The starting design was a 70-residue minibinder with two helices, modelled against a bacterial carboxymuconolactone decarboxylase-like domain-containing protein. Its first helix supplied most of the interface, while the second made scattered contacts alongside.

Target sequence: MAFFDLPPDEELSAEVRQMLEEYARLAGQETAPPGWRAFARSPKIIEARLKAAQNMGWHLPQLPWDAECFAIMLIAHAKHCQTCFGASRLELDKLGFDEATLDGICANPQSLPLKERDRLFVQYALKIATDSANLKPKDFREMAEHGFSKEEIREIIGFAAYWTMHIVFTQSARAALTEE

Starting binder sequence: NPEADHARKQLKLGFANFIDDKDYLEVLLENNAGDKKKVAETKAAIKKLYKKFDKHYLKYMPIIKADEDQ

Computed backbone of the complex, before any changes:
């Protein structure tokens, strides 16, 4: 028996069902995933997660999708999220990066095959997500010197925070839905 | 470009959703490891999930790439 259940829709309020449907629409999916539904008995958690999904880390128009995927892969690697790690590697494979290249990047993130600005994004997204206690004002000045506006830096912090939160919820749901 | 902003949001959240769906199907493999029928059904569901995400990716990635090339 798992510690958390996946409640049937008839046990959920109309408000919770609507929030789950809104997330599914935002994600382009038919239904909200079990990693969300495991928290459906806590409507305020669902509400907070939906607001984050709607608003955090969305507008990084100067960064290509491969840079975001590298950031997600390295954050997932550092946090031991095997599902996020595997998914990001599949995405990078679609973008043309083979397994040997990705293995090399995981072993040495300084070897990222990106323009300097995009590499700096990945490095600081990773530092924010995994080592935020050691951030210094000079870290943000370095980003600004490479053309990131303060608004973009806030969005990068939001990106790193969003994926940190997503990994925590995903790993917690996994543990709670696993049977003893 | 509003169309590209929408596509980026769809791709990013669809990817996060794919991760959560995949993770649960892996939980089902663990929970049902001794049941060959349930394991086979879950592996089939994983294949369907990958195809669904590939379709989602193919829908939105061209919009993002067109915007990046401008």
């Amino acid at each position: 028996m798992a510690f958390f259940d996946l409640p049937p829709d008839e046990e959920l309020s109309a408000e919770v069902r609507q929030m789950l449907e809104e997330y599914a629409r935002l994600a382009g999916q038919e239904t909200a995933p079990p990693g969300w539904r495991a928290f459906a008995r806590s409507p305020k958690i669902i509400e907070a997660r939906l607001k984050a999904a709607q608003n955090m880390g969305w507008h990084l128009p100067q960064l290509p999708w491969d840079a975001e995927c590298f950031a997600i892969m390295l954050i997932a690697h550092a946090k031991h999220c095997q599902t996020c790690f595997g998914a990001s590697r599949l995405e990078l494979d679609k973008l043309g990066f083979d397994e040997a290249t990705l293995d090399g990047i995981c072993a040495n993130p300084q070897s990222l095959p990106l323009k300097e600005r995009d590499r700096l994004f990945v490095q600081y997204a990773l530092k924010i997500a995994t080592d935020s206690a050691n951030l210094k004002p000079k870290d943000f000045r370095e980003m600004a010197e490479h053309g990131f506006s303060k608004e973009e830096i806030r969005e990068i912090i939001g990106f790193a925070a969003y994926w940190t939160m997503h990994i925590v919820f995903t790993q917690s749901a996994r543990a709670a839905l696993t049977e003893e | 470009n509003p169309e590209a902003d929408h596509a980026r949001k769809q791709l990013k959240l669809g990817f996060a959703n794919f991760i959560d769906d995949k993770d649960y199907l892996e939980v089902l493999l663990e929970n049902n490891a001794g049941d060959k029928k349930k394991v086979a059904e879950t592996k089939a569901a994983i294949k369907k999930l990958y195809k669904k995400f590939d379709k989602h990716y193919l829908k939105y990635m061209p919009i993002i790439k067109a915007d990046e090339d401008q």

Along helix 1, the binder's L11, L13, F15, A16 and I19 met a largely nonpolar surface that included the target's W58, W65, I72 and W163. Farther along, the binder's D23 and E26 paired with target R174. Helix 2 lay against the target's L90, E91 and K94 and reached its loop at P64. Every structure here, like every gain, loss or lack of change in binding, came from computation rather than measurement.

Trial 1 combined the binder mutations D21M and E68M. D21, on helix 1, only grazed target P33 and P34, and binder E68, near the end of helix 2, rested on target P64. The pair was predicted to be neutral, so the starting design remained the running best. M21 settled against both prolines and M68 against target L63 and P64, but this extra nonpolar contact apparently added little.

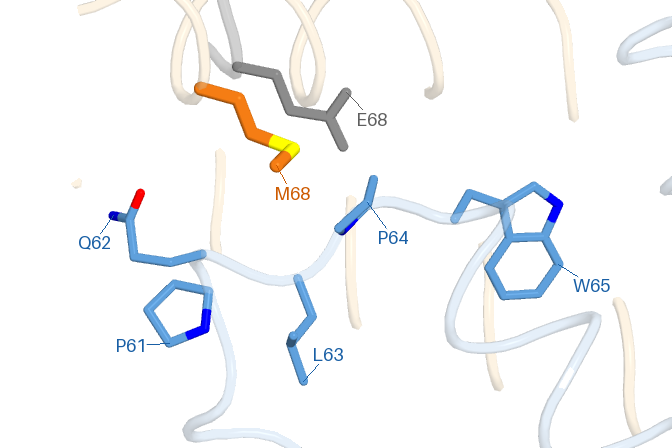
Binder mutation E68M is shown near target L63, P64 and W65, with the old side chain in gray, the new one in orange and target residues in blue. Each close-up shows one of several predicted models, with close polar atoms joined by dashes; the description keeps to bonds found in a majority of the models.

Trial 2 made Y57S on helix 2, where the tyrosine had leaned on target E91. The variant was predicted to bind more tightly and became the running best. Serine hydrogen-bonded to target E91 and touched K94. A small hydroxyl side chain probably suited this charged patch better than a bulky ring did.

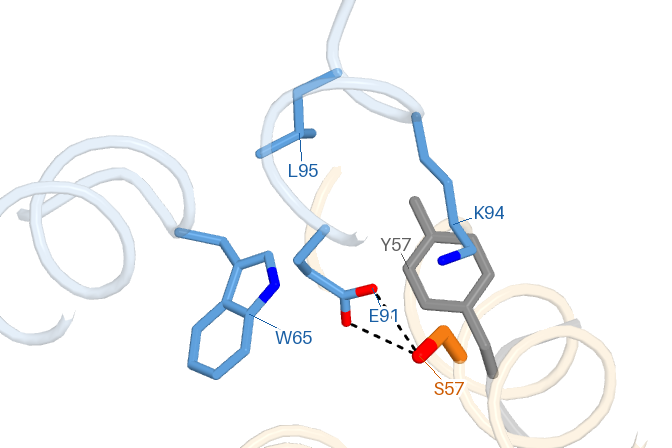
Y57S is shown with target W65, E91, K94 and L95.

In trial 3, D23M replaced a helix 1 aspartate that hydrogen-bonded to target T83 and T170 and formed a salt bridge with R174. The mutation was predicted to be beneficial and was carried forward with Y57S. Methionine lay along the target helix bearing T170, A173, R174 and L177. Their methyl and methylene groups offer a nonpolar surface, and covering it may have been worth more than the polar bonds of an aspartate, which is costly to strip of water.

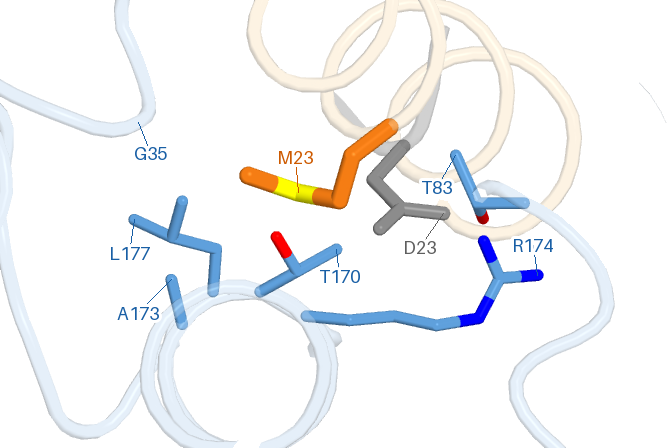
D23M is shown with target T83, T170, A173, R174 and L177.

Trial 4 paired F15L with I64V. F15, on helix 1, sat among target W65, I72, A87, S88, E91 and W163, while I64, on helix 2, touched target W65. Predicted to bind more tightly, this variant became the running best. L15 kept the nonpolar partners but no longer reached target S88 or E91, and V64 scarcely met target W65. Leucine may have fitted the pocket more comfortably, though neither mutation was tested alone.

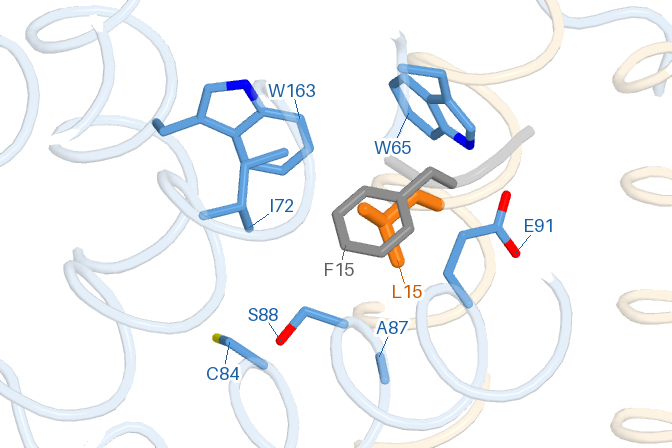
F15L is shown among target W65, I72, A87, S88, E91 and W163.

Trial 5 introduced K9M and M61I. K9, on helix 1, lay against target W58, and M61, on helix 2, spanned target W65, E91, K94 and L95. The predicted effect was neutral, and neither mutation was kept. M9 added a contact with target L26, whereas I61 held only target L95. A gain at one site could have offset a loss at the other, or both could have mattered little.

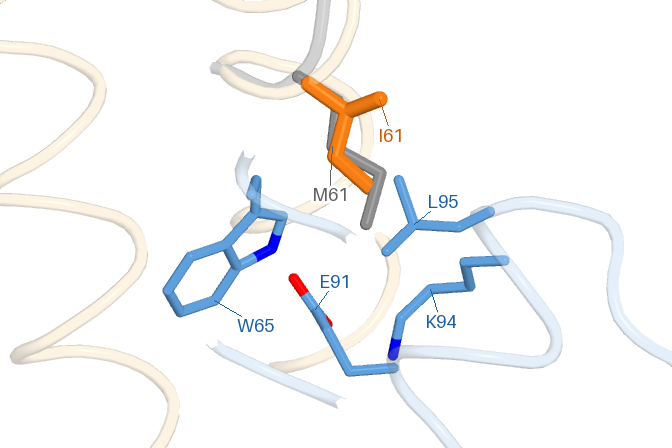
M61I is shown with target W65, E91, K94 and L95.

Trial 6 made N17R and E30N, both on helix 1. N17 hydrogen-bonded to target Y23 and touched P33, and E30 rested on target T178. The variant was predicted to bind much more weakly and was set aside. It could not be placed reliably on the target, so its contacts were unknown. Arginine may have been too long for the space asparagine occupied, but E30N could also have been responsible.

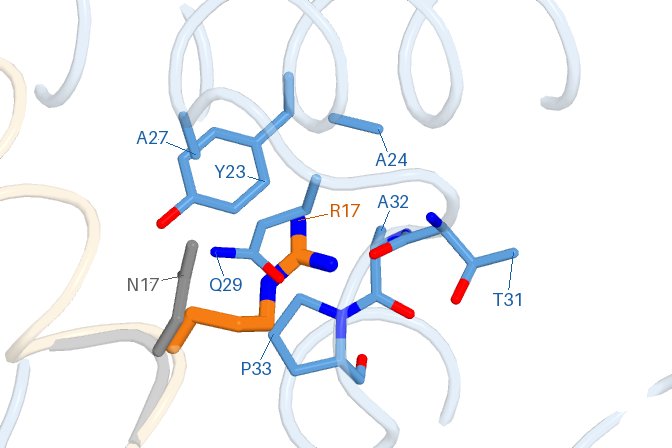
N17R, overlaid on the earlier design's pose, is shown with target Y23, A27, Q29 and P33.

In trial 7, F18Y added a hydroxyl to a helix 1 ring that lay against target A87 and L90. Predicted binding was essentially unchanged, and phenylalanine stayed. Tyrosine met the same residues, suggesting that the ring did the work and the hydroxyl was merely tolerated.

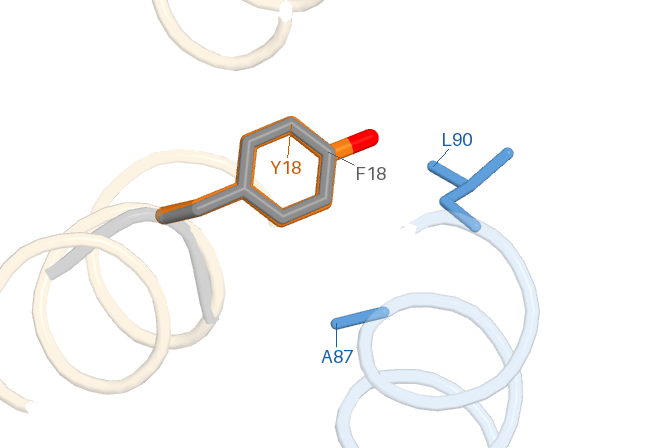
F18Y is shown beside target A87 and L90.

Trial 8 tested E30T, shortening the side chain that touched T178 in a target loop. This was predicted to be neutral, and the running best stood. Threonine made only glancing contact with target T178, so the glutamate's packing there probably contributed little.

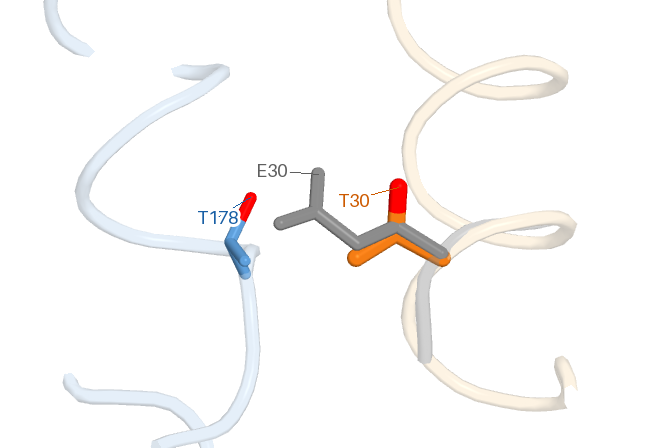
E30T is shown beside target T178.

Trial 9 made H56S on helix 2, where histidine just brushed target A27 and Q29. The variant was predicted to bind about as tightly as the running best and was not adopted. Serine had no consistent contact with the target, as might be expected of a position at the margin of the interface.

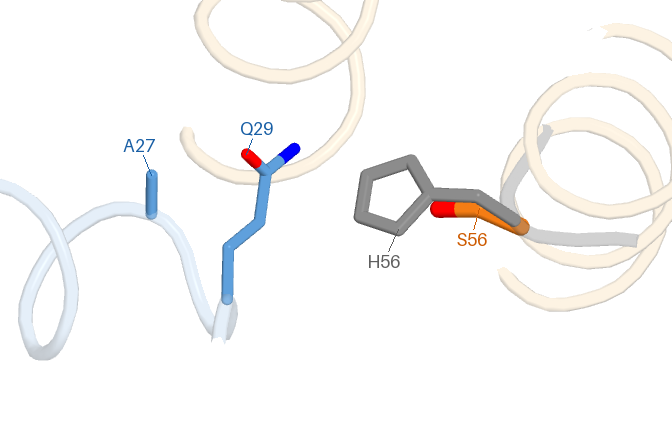
H56S is shown with target A27 and Q29.

Trial 10 combined D20S with E30N. D20, on helix 1, touched target P33 and G35, formed a salt bridge with R49 and hydrogen-bonded to T170; binder E30 met target T178. The pair was predicted to be strongly deleterious and was dropped. No dependable model of the complex emerged. Serine may have been too small to replace the aspartate's interactions. However, E30N was also present in trial 6 and could have contributed both times, even though threonine was tolerated there.

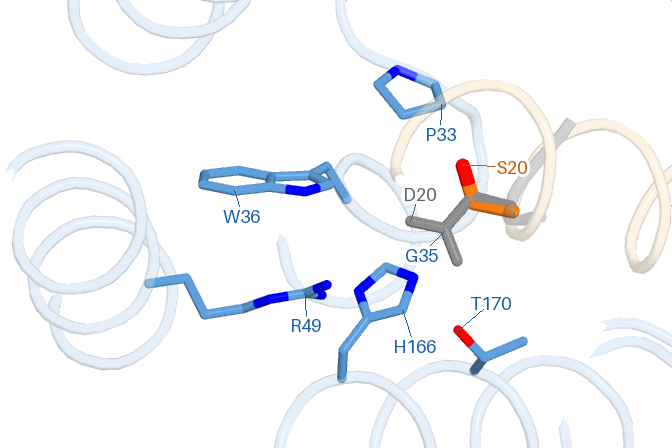
D20S, overlaid on the earlier design's pose, is shown with target P33, G35, R49 and T170.

In trial 11, E68R reversed the charge of the binder residue that rested on target P64 and hydrogen-bonded to the backbone of W65. The reversal was predicted to be neutral, so glutamate was retained. Arginine kept the contact with target P64, bonded to the backbone of Q62 and formed a salt bridge with D118. It also approached the positively charged target K115, so attraction and repulsion may have cancelled.

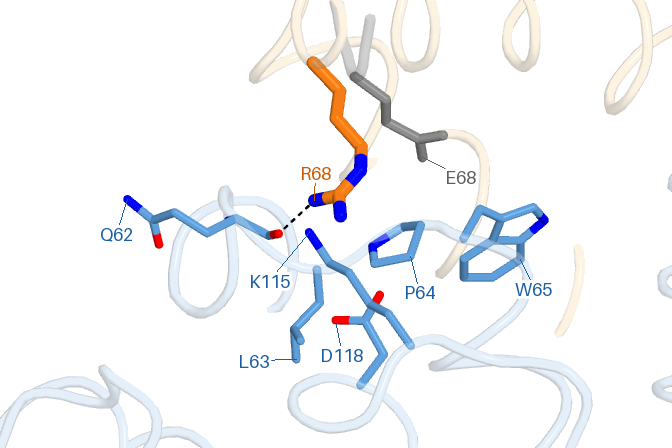
Binder mutation E68R is shown with target Q62, P64, W65, K115 and D118.

Trial 12 made M61L, replacing the methionine that reached target W65, E91, K94 and L95. No appreciable change in binding was predicted, and the running best stayed. Like isoleucine before it, leucine touched only target L95, which suggested that methionine's longer reach was dispensable.

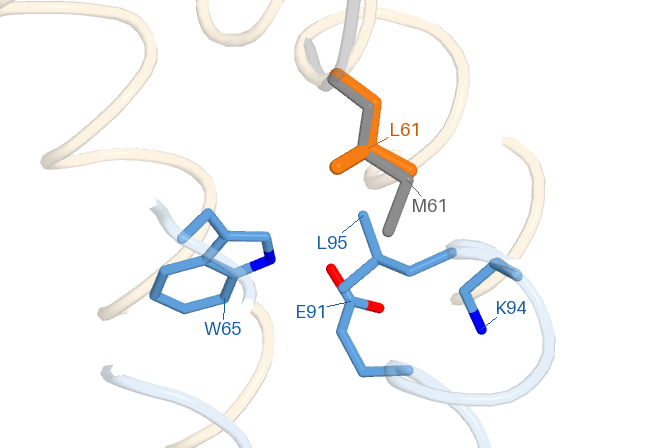
M61L is shown with target W65, E91, K94 and L95.

Trial 13 tested M23Q, at the methionine then lying on target T170, A173 and R174. This variant was predicted to bind far more weakly, and methionine was kept. With no trustworthy bound structure, the reason could only be inferred. Glutamine is similar to methionine in length, but its neutral amide offers neither methionine's nonpolar surface nor the charge with which the original aspartate paired with target R174.

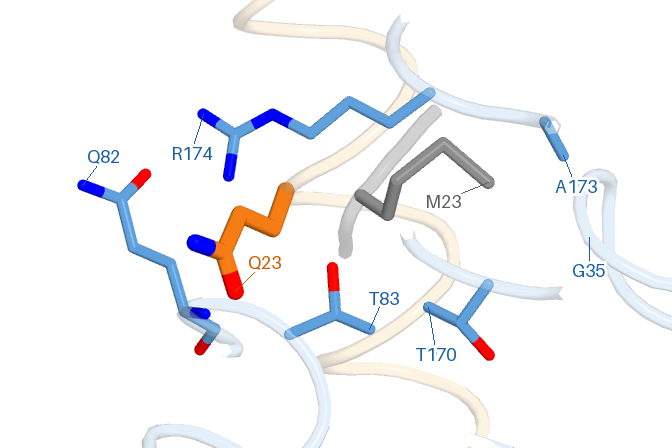
M23Q, overlaid on the earlier design's pose, is shown with target T83, T170, A173 and R174.

Trial 14 joined L15I to E68L. L15 sat among target W65, I72, A87 and W163, and binder E68 met target P64 and the backbone of W65. Together the mutations were predicted to be neutral, and neither was carried forward. I15 kept both tryptophans but exchanged target I72 and A87 for E91, while L68 lay along target Q62, L63 and P64. The pocket seemed able to accept either branched side chain.

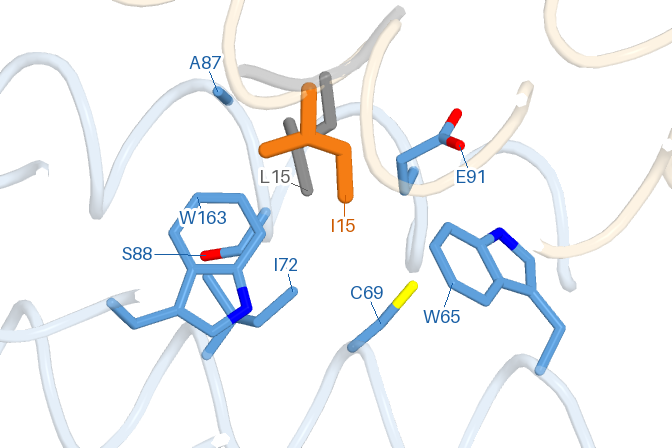
L15I is shown among target W65, I72, A87, E91 and W163.

In trial 15, D20F put an aromatic ring in place of the aspartate that engaged target P33, G35, R49 and T170. The variant was predicted to bind about as tightly as the running best, which was retained. Phenylalanine gave up the salt bridge and hydrogen bond but stayed against those residues and also reached target W36, F169 and A173. Broader packing plausibly made up for the lost polar bonds, so a charge did not appear essential here.

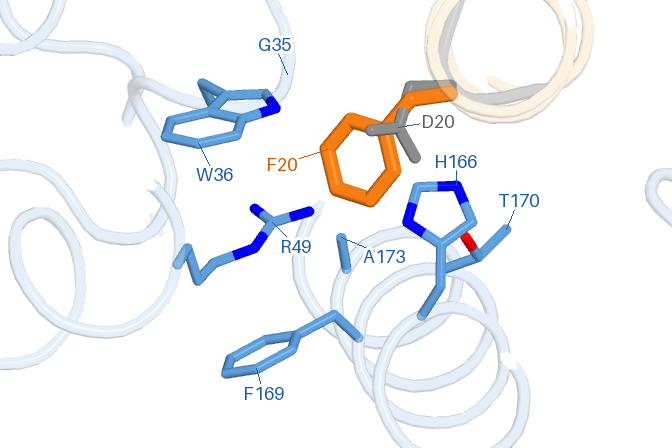
D20F is shown with target G35, W36, R49, F169, T170 and A173.

Trial 16 made F18Q, at the ring covering target A87 and L90. The mutation was predicted to be strongly deleterious and was discarded. Glutamine lost both contacts and only skimmed target E91, and binder N17 lost its hydrogen bond to target Y23. Since tyrosine had been tolerated, the likely requirement was a broad nonpolar face over this patch.

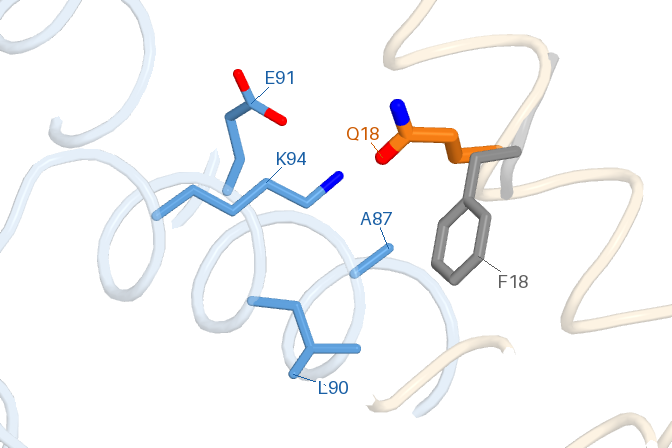
F18Q is shown with target A87, L90, E91 and K94.

Trial 17 combined A16Q and S57K. A16, on helix 1, nestled against target W163 and H166, with a backbone hydrogen bond to the latter, while binder S57 bonded to target E91 and touched K94. The variant was predicted to bind much more weakly and was not kept. Its position on the target could not be established. Glutamine may have crowded a space suited to alanine, or lysine may have been repelled by target K94, but the effects could not be separated.

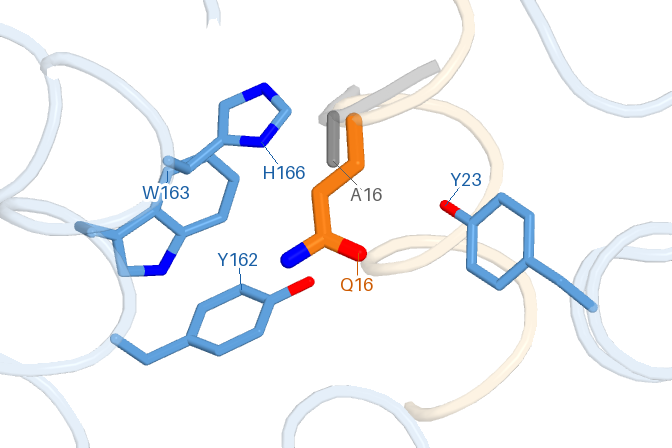
A16Q, overlaid on the earlier design's pose, is shown with target Y23, Y162, W163 and H166.

The best design overall was that of trial 4, carrying F15L, D23M, Y57S and I64V. It was predicted to bind far more tightly than the starting design, and its interface was modelled with confidence.

Final binder sequence: NPEADHARKQLKLGLANFIDDKMYLEVLLENNAGDKKKVAETKAAIKKLYKKFDKHSLKYMPIVKADEDQ

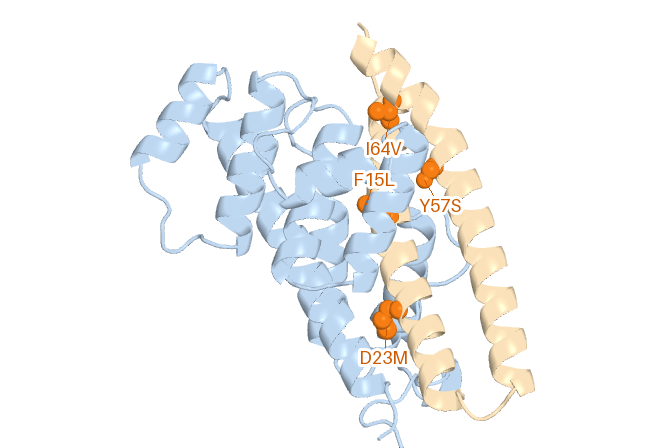
The whole final complex is shown with the target in pale blue, the binder in pale orange and the side chains that differ from the start as orange spheres.

Against this target, the predictions favored an interface carried by a largely nonpolar face of helix 1. That meant leucine or isoleucine at binder position 15, against target W65 and W163, an aromatic ring at 18, over target A87 and L90, and methionine at 23, along target T170, A173 and R174. Position 20 accepted either aspartate's polar bonds or phenylalanine's packing. On helix 2, a small hydrogen-bonding serine at 57 was preferred beside target E91 and K94, while binder positions 56, 61 and 68 tolerated the replacements tried, all of them nonpolar at 61.

The predictions argued most clearly against glutamine at binder positions 18 and 23, where it put a polar amide on a nonpolar contact. Less certainly, because the evidence came from paired mutations, they favored keeping the binder's small A16 and hydrogen-bonding N17, and avoiding serine at 20, asparagine at 30 and lysine at 57.